# Editing a minibinder against the small subunit of exodeoxyribonuclease 7

The binder covers a long helical surface on the small subunit of bacterial exodeoxyribonuclease 7. Leucine, valine and phenylalanine side chains make much of this surface hydrophobic, with acidic residues scattered along it. The binder is a 65-residue protein with two helices.

Target sequence: MPFEKLLADLEAVVSRLERGDVALEVALAEFERGTALVSRGQAILDRAEERVNRLLATRSGGLREAPFELDADGEGGGGSGSSPEGAGR

Starting binder: MIRLVKRLLRLLQRFLRAGVRMATEAGIGDSPRFQRSKRRVESAIRFFARLIEKLERIKRKLERQ

Predicted complex (target, then binder):
């Protein structure tokens, strides 16, 4: 599941709960569905953090032979420019 | 990345708030089922907040190099 779709799905759940225009059983089911989306998002970001930690441990361990390729792949390519104007946001 | 995680965190806070409001209005705020889900969301909020702080620290270190 793409991260953007997860955000969109969770937004829809939140908006529906904020409106309160559904019966209680539907609202509770939507809340549980939202909780599952949250758990899925956490798992995605937890795995991403583990990959970063492994790469950092490799550099700290003195193994400089492995090229550093994650910084070009999934992170809007602007980050590889190293420009500080994006740093605050 | 950081902006997306911050958007997710704010969305989770709205989600939790809406869920608590729903549970309070329905009189189920103390039910074990709702409390279990609430704790899961609260734990995720703490995780995302820590992740944001970590990413901001890494970003600041890269700016100094």
């Amino acid at each position: 599941m793409p991260f953007e779709k997860l955000l969109a799905d969770l937004e829809a759940v939140v908006s529906r709960l904020e409106r309160g225009d559904v019966a209680l059983e539907v609202a509770l089911a939507e809340f549980e569905r939202g909780t599952a989306l949250v758990s899925r998002g956490q798992a995605i970001l937890d795995r991403a953090e583990e990959r970063v930690n492994r790469l950092l441990a490799t550099r700290s361990g003195g193994l400089r032979e492995a090229p550093f390729e994650l910084d070009a792949d999934g992170e809007g390519g602007g980050g590889s420019g190293s420009s500080p104007e994006g740093a605050g946001r | 990345m950081i902006r997306l995680v911050k958007r997710l965190l704010r969305l989770l806070q709205r989600f939790l708030r809406a869920g608590v409001r729903m549970a309070t209005e329905a009189g189920i705020g103390d039910s074990p089922r709702f409390q279990r889900s609430k704790r899961r969301v609260e734990s995720a909020i703490r995780f995302f907040a820590r992740l944001i702080e970590k990413l901001e620290r890494i970003k600041r270190k890269l700016e100094r190099q």

All structures and binding outcomes here are computed predictions, and none has been measured. Each mutant is made from the best design so far and compared with it. Edits always refer to the binder.

## Leu4Met

Leu4, early in the first helix, only grazes the target's Phe3 and Leu7. What does a more flexible methionine do here?

The edit is predicted to be neutral, so the starting design stays. Met4 rests on target Phe3 and Glu4, and binder Arg33 picks up target Leu28, with no apparent net benefit.

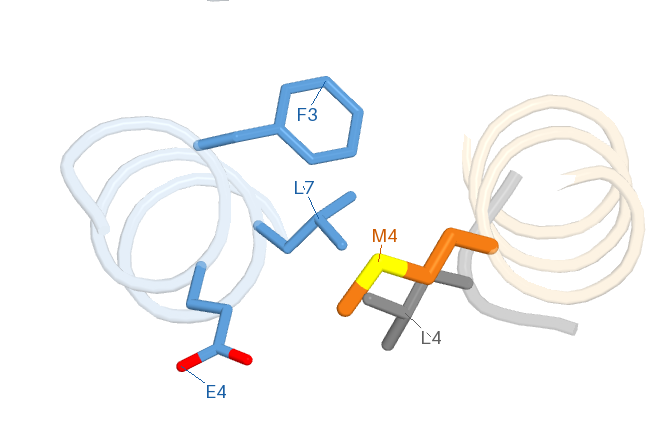
Leu4Met beside target Phe3, Glu4 and Leu7, with the old side chain gray, the new one orange and target residues blue. Only one of the repeated predictions is pictured each time, with dashes for its possible hydrogen bonds; the text goes by what most predictions agree on, which may be fewer bonds.

## Glu63Lys

Glu63, near the end of the second helix, has no lasting contact with the target. Does reversing its charge matter?

Predicted affinity holds level. Lys63 also finds no partner, probably lying too far from the interface to matter. Binder Met22 loses target Leu24 without evident cost.

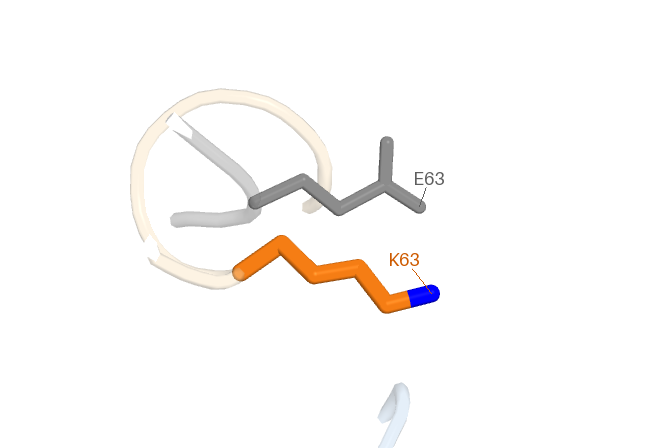
Glu63Lys, with the old binder overlaid on the new pose and no target residue near enough to draw.

## Leu51Phe + Glu63Lys

Leu51, in the second helix, lies against target Leu45 and Glu49, while Glu63 is free. How does a ring at 51 fare alongside the charge reversal?

The calculation has no preference. Phe51 keeps Leu45 but not Glu49, Lys63 stays free, and binder Phe15 loses target Val38. The extra bulk seems to add nothing useful.

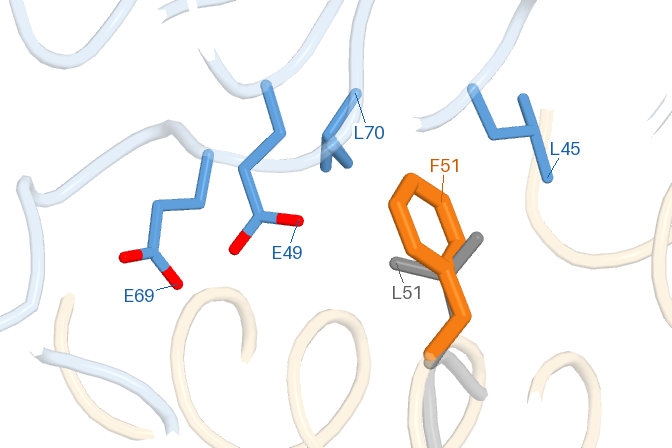
Leu51Phe near target Leu45, Glu49, Glu69 and Leu70, with the old binder overlaid on the new pose.

## Arg3Lys

Arg3, in the first helix, makes no persistent target contact. What follows from exchanging it for lysine?

The exchange is predicted to be neutral. Lys3 keeps the positive charge and likewise has no regular partner.

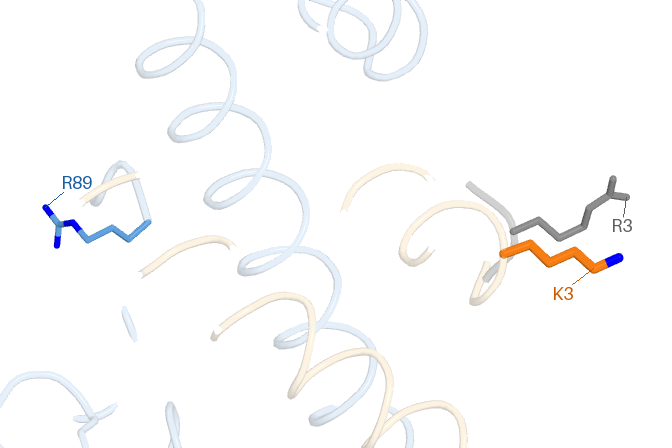
Arg3Lys, shown with target Arg89.

## Lys6Arg + Arg64Gly

Neither Lys6 in the first helix nor Arg64 at the end of the second engages the target. What if one becomes arginine and the other loses its side chain?

Predicted affinity is essentially unchanged. Both positions remain unengaged, which probably explains the tolerance, although binder Leu4 settles onto target Phe3.

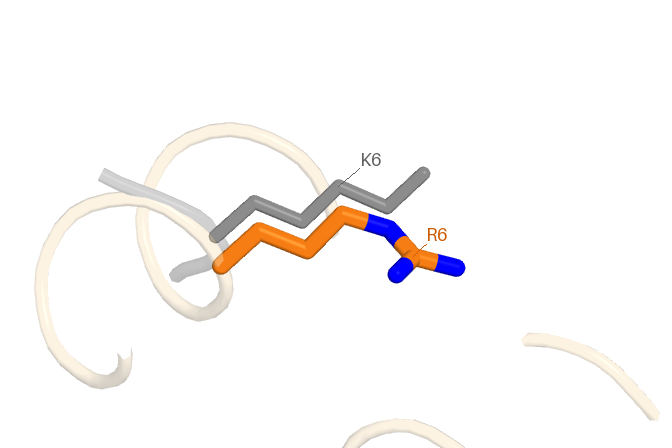
Lys6Arg, with no target residue close enough to show.

## Ser37Ala

Ser37, in the second helix, sits against target Phe31. Does removing its hydroxyl make a difference?

The mutant is neither favored nor disfavored by the calculation. Ala37 touches the same ring, so the hydroxyl appears dispensable. The starting design remains the best design so far.

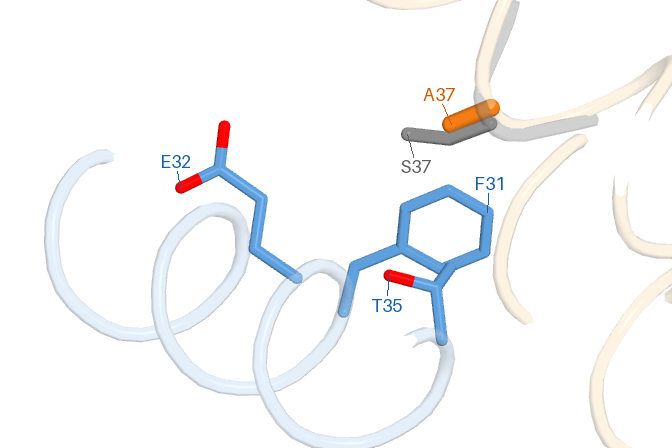
Ser37Ala beside target Phe31, Glu32 and Thr35.

## Leu4Gln + Leu8Phe

Leu4 brushes target Phe3 and Leu7, and Leu8, one turn along, packs against both. How does the pair fare with a polar residue at 4 and an aromatic one at 8?

Predicted affinity rises, and this mutant becomes the best design so far. Gln4 lies on target Phe3 and hydrogen-bonds to Glu4. Phe8 retains Phe3 and Leu7 and extends to Leu10 and Gly41, while binder Arg33 gains target Leu28. The hydrogen bond or the wider packing could be responsible, but this pair cannot separate them.

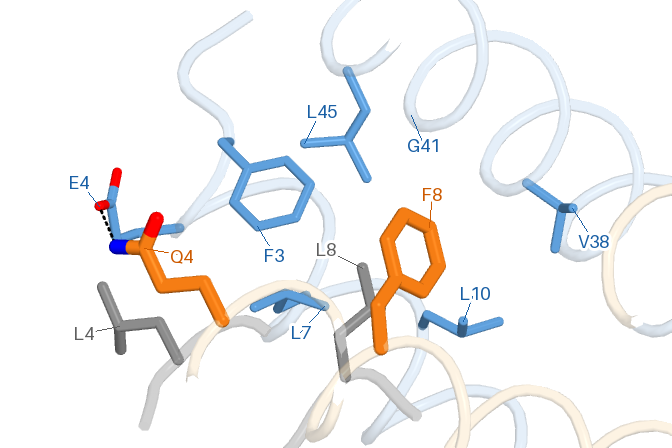
Leu4Gln + Leu8Phe among target Phe3, Glu4, Leu7, Leu10 and Gly41.

## Phe15Leu

Phe15, midway along the first helix, reaches target Leu10, Val13, Val14, Leu17, Phe31, Gly34, Thr35 and Val38. What happens when leucine takes its place?

The edit is disfavored by the calculation and is dropped. Leu15 reaches only Val14, Phe31 and Gly34. Binder Met22 also loses target Phe31, and binder Ser37 loses target Thr35. With these particular neighbors, the smaller side chain may fit the hydrophobic patch less snugly.

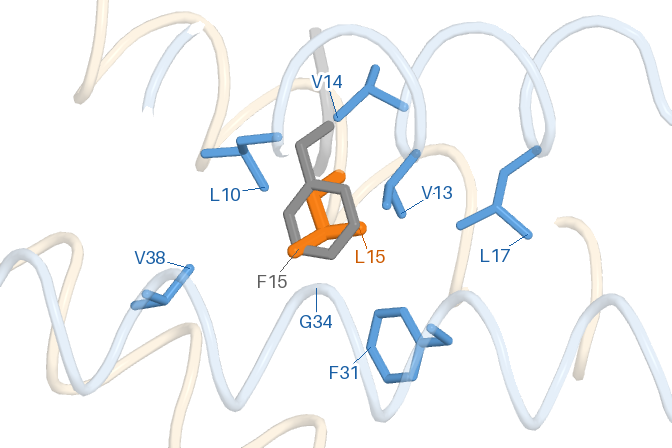
Phe15Leu amid target Leu10, Val13, Val14, Leu17, Phe31, Gly34 and Val38.

## Arg7Lys + Phe47Val

Arg7, in the first helix, skims target Leu7. Phe47, in the second, rests on target Gln42 and Asp46. What comes of shortening both?

The pair is predicted to be deleterious and is not kept. Lys7 lightly touches target Leu7 and Glu11, and Val47 scarcely reaches Gln42 and Asp46. Binder Phe8 gains target Leu45, while binder Arg33 loses target Leu28. Losing the ring's broad surface is a plausible cause, though neither edit is tested alone.

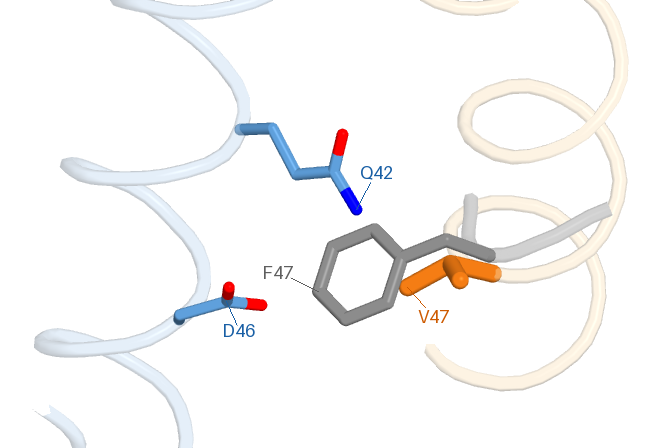
Phe47Val opposite target Gln42 and Asp46.

## Lys6Arg

Lys6 still has no stable partner on the target. What does arginine do here as a single edit?

Predicted affinity stays about the same. Arg6 is equally unengaged, so the Gln4 and Phe8 design carries on.

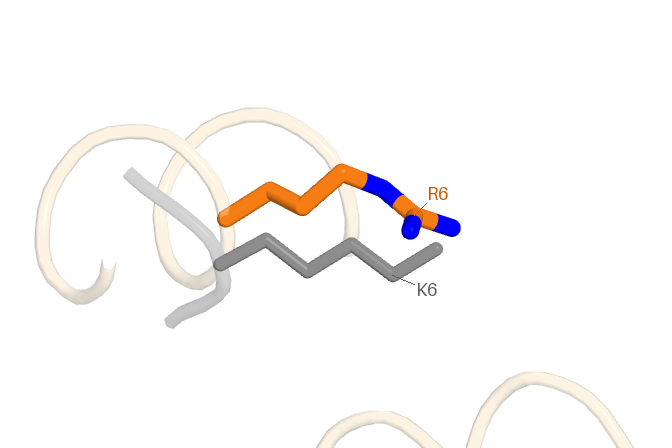
Lys6Arg, with no target residue within drawing range.

## Leu12Ala + Phe15Leu

Leu12 packs against target Val38, about a turn from Phe15 and its broad hydrophobic patch. What happens when both shrink together?

The combination is predicted to be beneficial and becomes the best design so far. Ala12 only grazes Val38, and Leu15 again touches target Val14, Phe31 and Gly34. However, binder Phe8 and Phe48 now both reach Val38.

Since Phe15Leu alone is disfavored in the same background, Leu12Ala makes the difference between those two mutants. Trimming position 12 may let other side chains close around Val38. Whether it would help with Phe15 still present is untested.

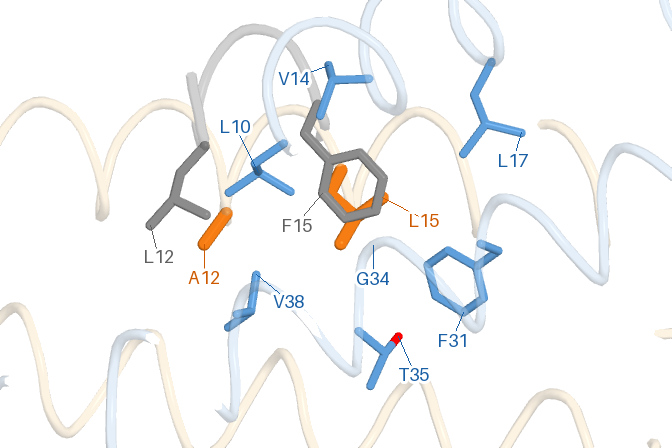
Leu12Ala + Phe15Leu facing target Val14, Phe31, Gly34 and Val38.

## Thr24Arg + Arg64Gly

Thr24 in the first helix and Arg64 in the second both lack steady contacts. Does moving an arginine from 64 to 24 change anything?

The calculation treats the pair as neutral, and it is not carried forward. Neither new residue engages the target, and the net charge is unchanged.

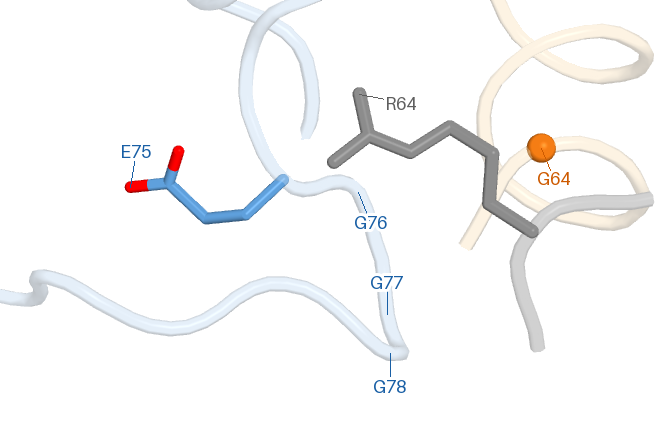
Arg64Gly near target Glu75, Gly76, Gly77 and Gly78.

## Phe34His + Lys54Arg

In the second helix, Phe34 packs against target Phe31, while Lys54 forms a salt bridge with target Glu49 and a hydrogen bond to Asn53. How do histidine and arginine serve in these places?

Predicted affinity falls sharply, and the mutant is discarded. The binder shifts, leaving His34 on target Leu24 and Arg54 paired with target Asp46. Binder Arg33 loses its salt bridge to target Glu32, and binder Ser37 leaves target Phe31 and Thr35. New first-helix contacts, including a salt bridge from Arg7 to target Glu11, do not compensate. A more polar ring may suit Phe31 poorly, or arginine may pull the helix out of register; the blame cannot be divided.

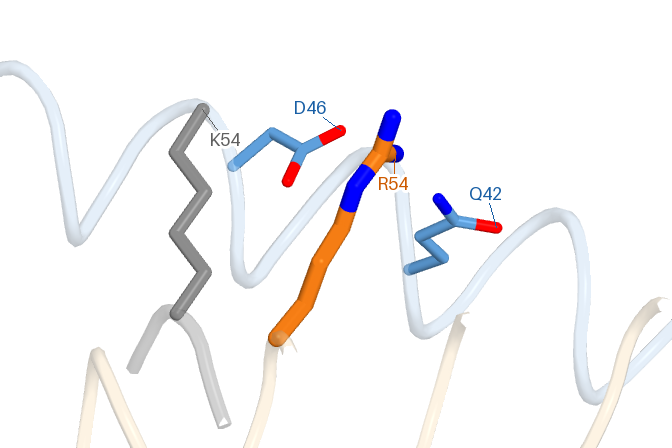
Lys54Arg near target Gln42 and Asp46, with the old binder overlaid on the new pose.

## Phe48His + Arg57Gln

Phe48, in the second helix, covers target Val38, Gln42 and Leu45. Arg57, farther along, has no regular partner. What is the effect of histidine at 48 and glutamine at 57?

The calculation strongly disfavors this mutant, so it is dropped. His48 keeps Gln42 and Leu45 but loses Val38, and Gln57 stays free. Binder Arg7 gains a salt bridge to target Glu11, and binder Phe8 reaches target Leu45. A polar ring among hydrophobic neighbors is a likely liability, though the lost charge at 57 may contribute.

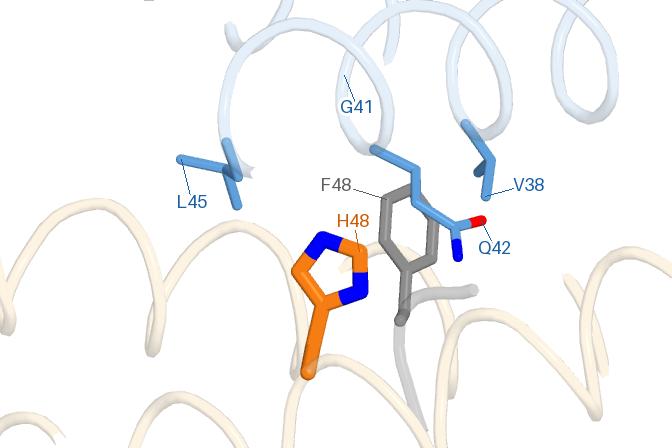
Phe48His beside target Val38, Gly41, Gln42 and Leu45.

## Met1Asp + Arg57Gln

Neither Met1, at the binder's tip, nor Arg57 holds on to the target. What happens when one turns acidic and the other uncharged?

Predicted affinity falls, and the best design so far stands. Asp1 just brushes target Phe68 and Leu70, and Gln57 has no steady contact, so contacts explain little. Both edits make the binder less positive, which may matter against an acidic target. Arg57Gln is now shared by two disfavored mutants but has not been isolated.

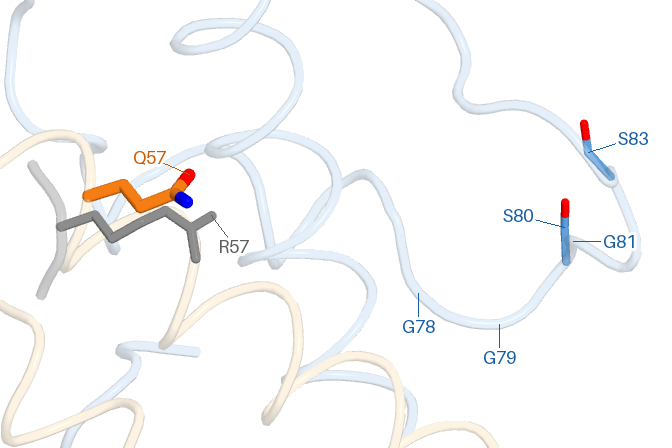
Arg57Gln near target Gly78, Gly79, Ser80, Gly81 and Ser83.

## Ala26Ser + Phe47Trp

Ala26, late in the first helix, touches target Leu24, and Phe47 lies across target Gln42, Leu45 and Asp46. What do an added hydroxyl and a larger ring bring?

The pair is predicted to be neutral and is not retained. Ser26 and Trp47 keep the same partners. Together with the valine mutant, this suggests that position 47 suits a broad side chain, with no evident reward beyond phenylalanine.

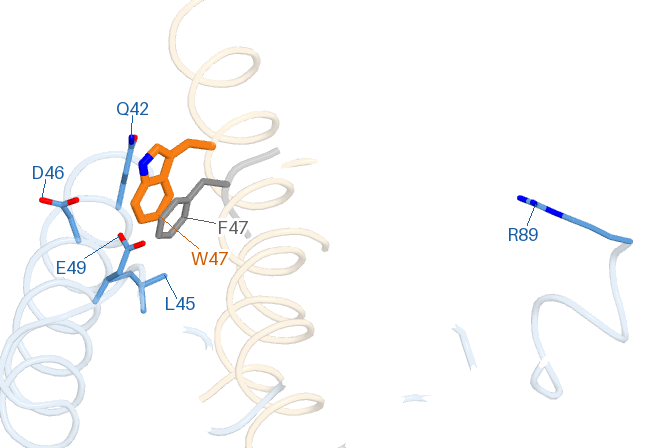
Phe47Trp against target Gln42, Leu45 and Asp46.

## Arg7Tyr

Arg7 makes only glancing contact with target Leu7. How does tyrosine compare?

Predicted affinity hardly moves, so arginine stays. Tyr7 packs against target Leu7 and hydrogen-bonds to Glu11. These gains may merely offset the loss of a positive charge near that glutamate.

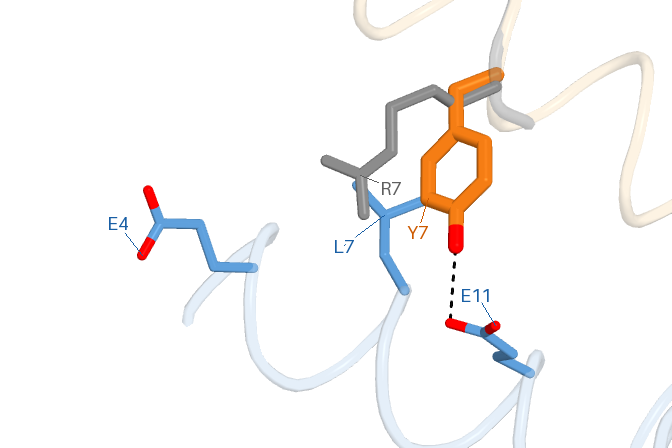
Arg7Tyr beside target Glu4, Leu7 and Glu11.

## Phe8Leu

Phe8 now touches target Phe3, Leu6, Leu7, Leu10, Val38 and Gly41. What happens on returning to the original leucine?

The edit is favored by the calculation and is kept. The binder shifts, and Leu8 touches just Phe3, Leu7 and Gly41. The shorter contact list does not explain the gain; perhaps the smaller residue lets the helix seat better alongside Ala12 and Leu15. Phe8 first arrived together with Gln4 and among different neighbors, so its own contribution then remains unknown.

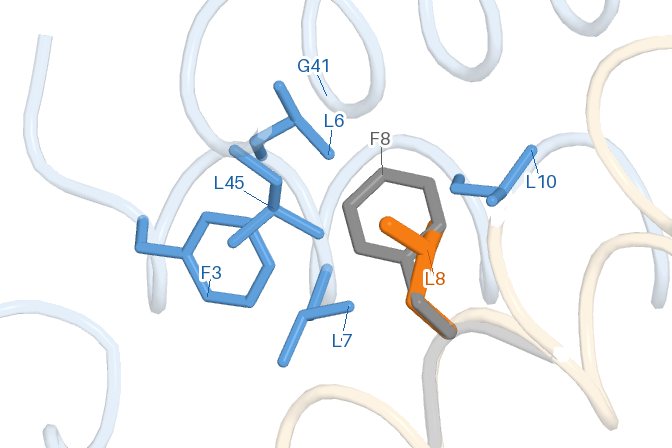
Phe8Leu among target Phe3, Leu6, Leu7, Leu10, Gly41 and Leu45, with the old binder overlaid on the new pose.

## The resulting design

The best design overall carries Leu4Gln + Leu12Ala + Phe15Leu, with position 8 back at leucine. Its predicted affinity is far above that of the start, and its interface is modelled with confidence.

Final binder: MIRQVKRLLRLAQRLLRAGVRMATEAGIGDSPRFQRSKRRVESAIRFFARLIEKLERIKRKLERQ

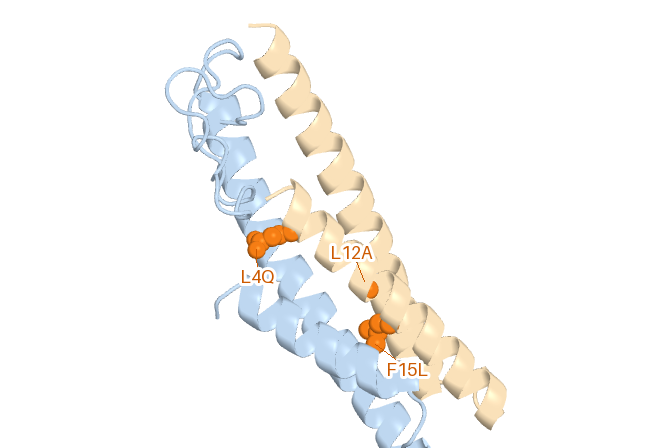
The whole final complex, with the target pale blue, the binder pale orange and side chains that differ from the start as orange spheres.

## What this target wants from a binder

Along the binder's first helix, the predictions favor modestly sized hydrophobic side chains. Leu8, Leu11, Ala12 and Leu15 cover the target from Phe3 and Leu7 across to Val14, Phe31 and Val38, while Ala18 and Met22 extend the cover to target Leu17 and Leu24. Polar Gln4 is accommodated at the end. Size works in combination: Leu15 is favored with Ala12 and disfavored with Leu12, and touching more residues is no guarantee of a predicted gain.

On the second helix, the predictions favor keeping aromatic rings: Phe34 on target Phe31, Phe48 on target Val38 and Leu45, and phenylalanine or tryptophan at 47 over target Gln42 and Asp46. Around this core, binder Arg7, Arg14, Arg33 and Lys54 pair with target Glu11, Glu18, Glu32 and Glu49, respectively.

Binder positions 3, 6, 24, 63 and 64 tolerate the edits tried, without predicted benefit. The calculation disfavors mutants with histidine at 34 or 48, valine at 47, arginine at 54, aspartate at 1 or glutamine at 57. Each of these comes with a second edit, so they are choices to treat with caution rather than individually established causes.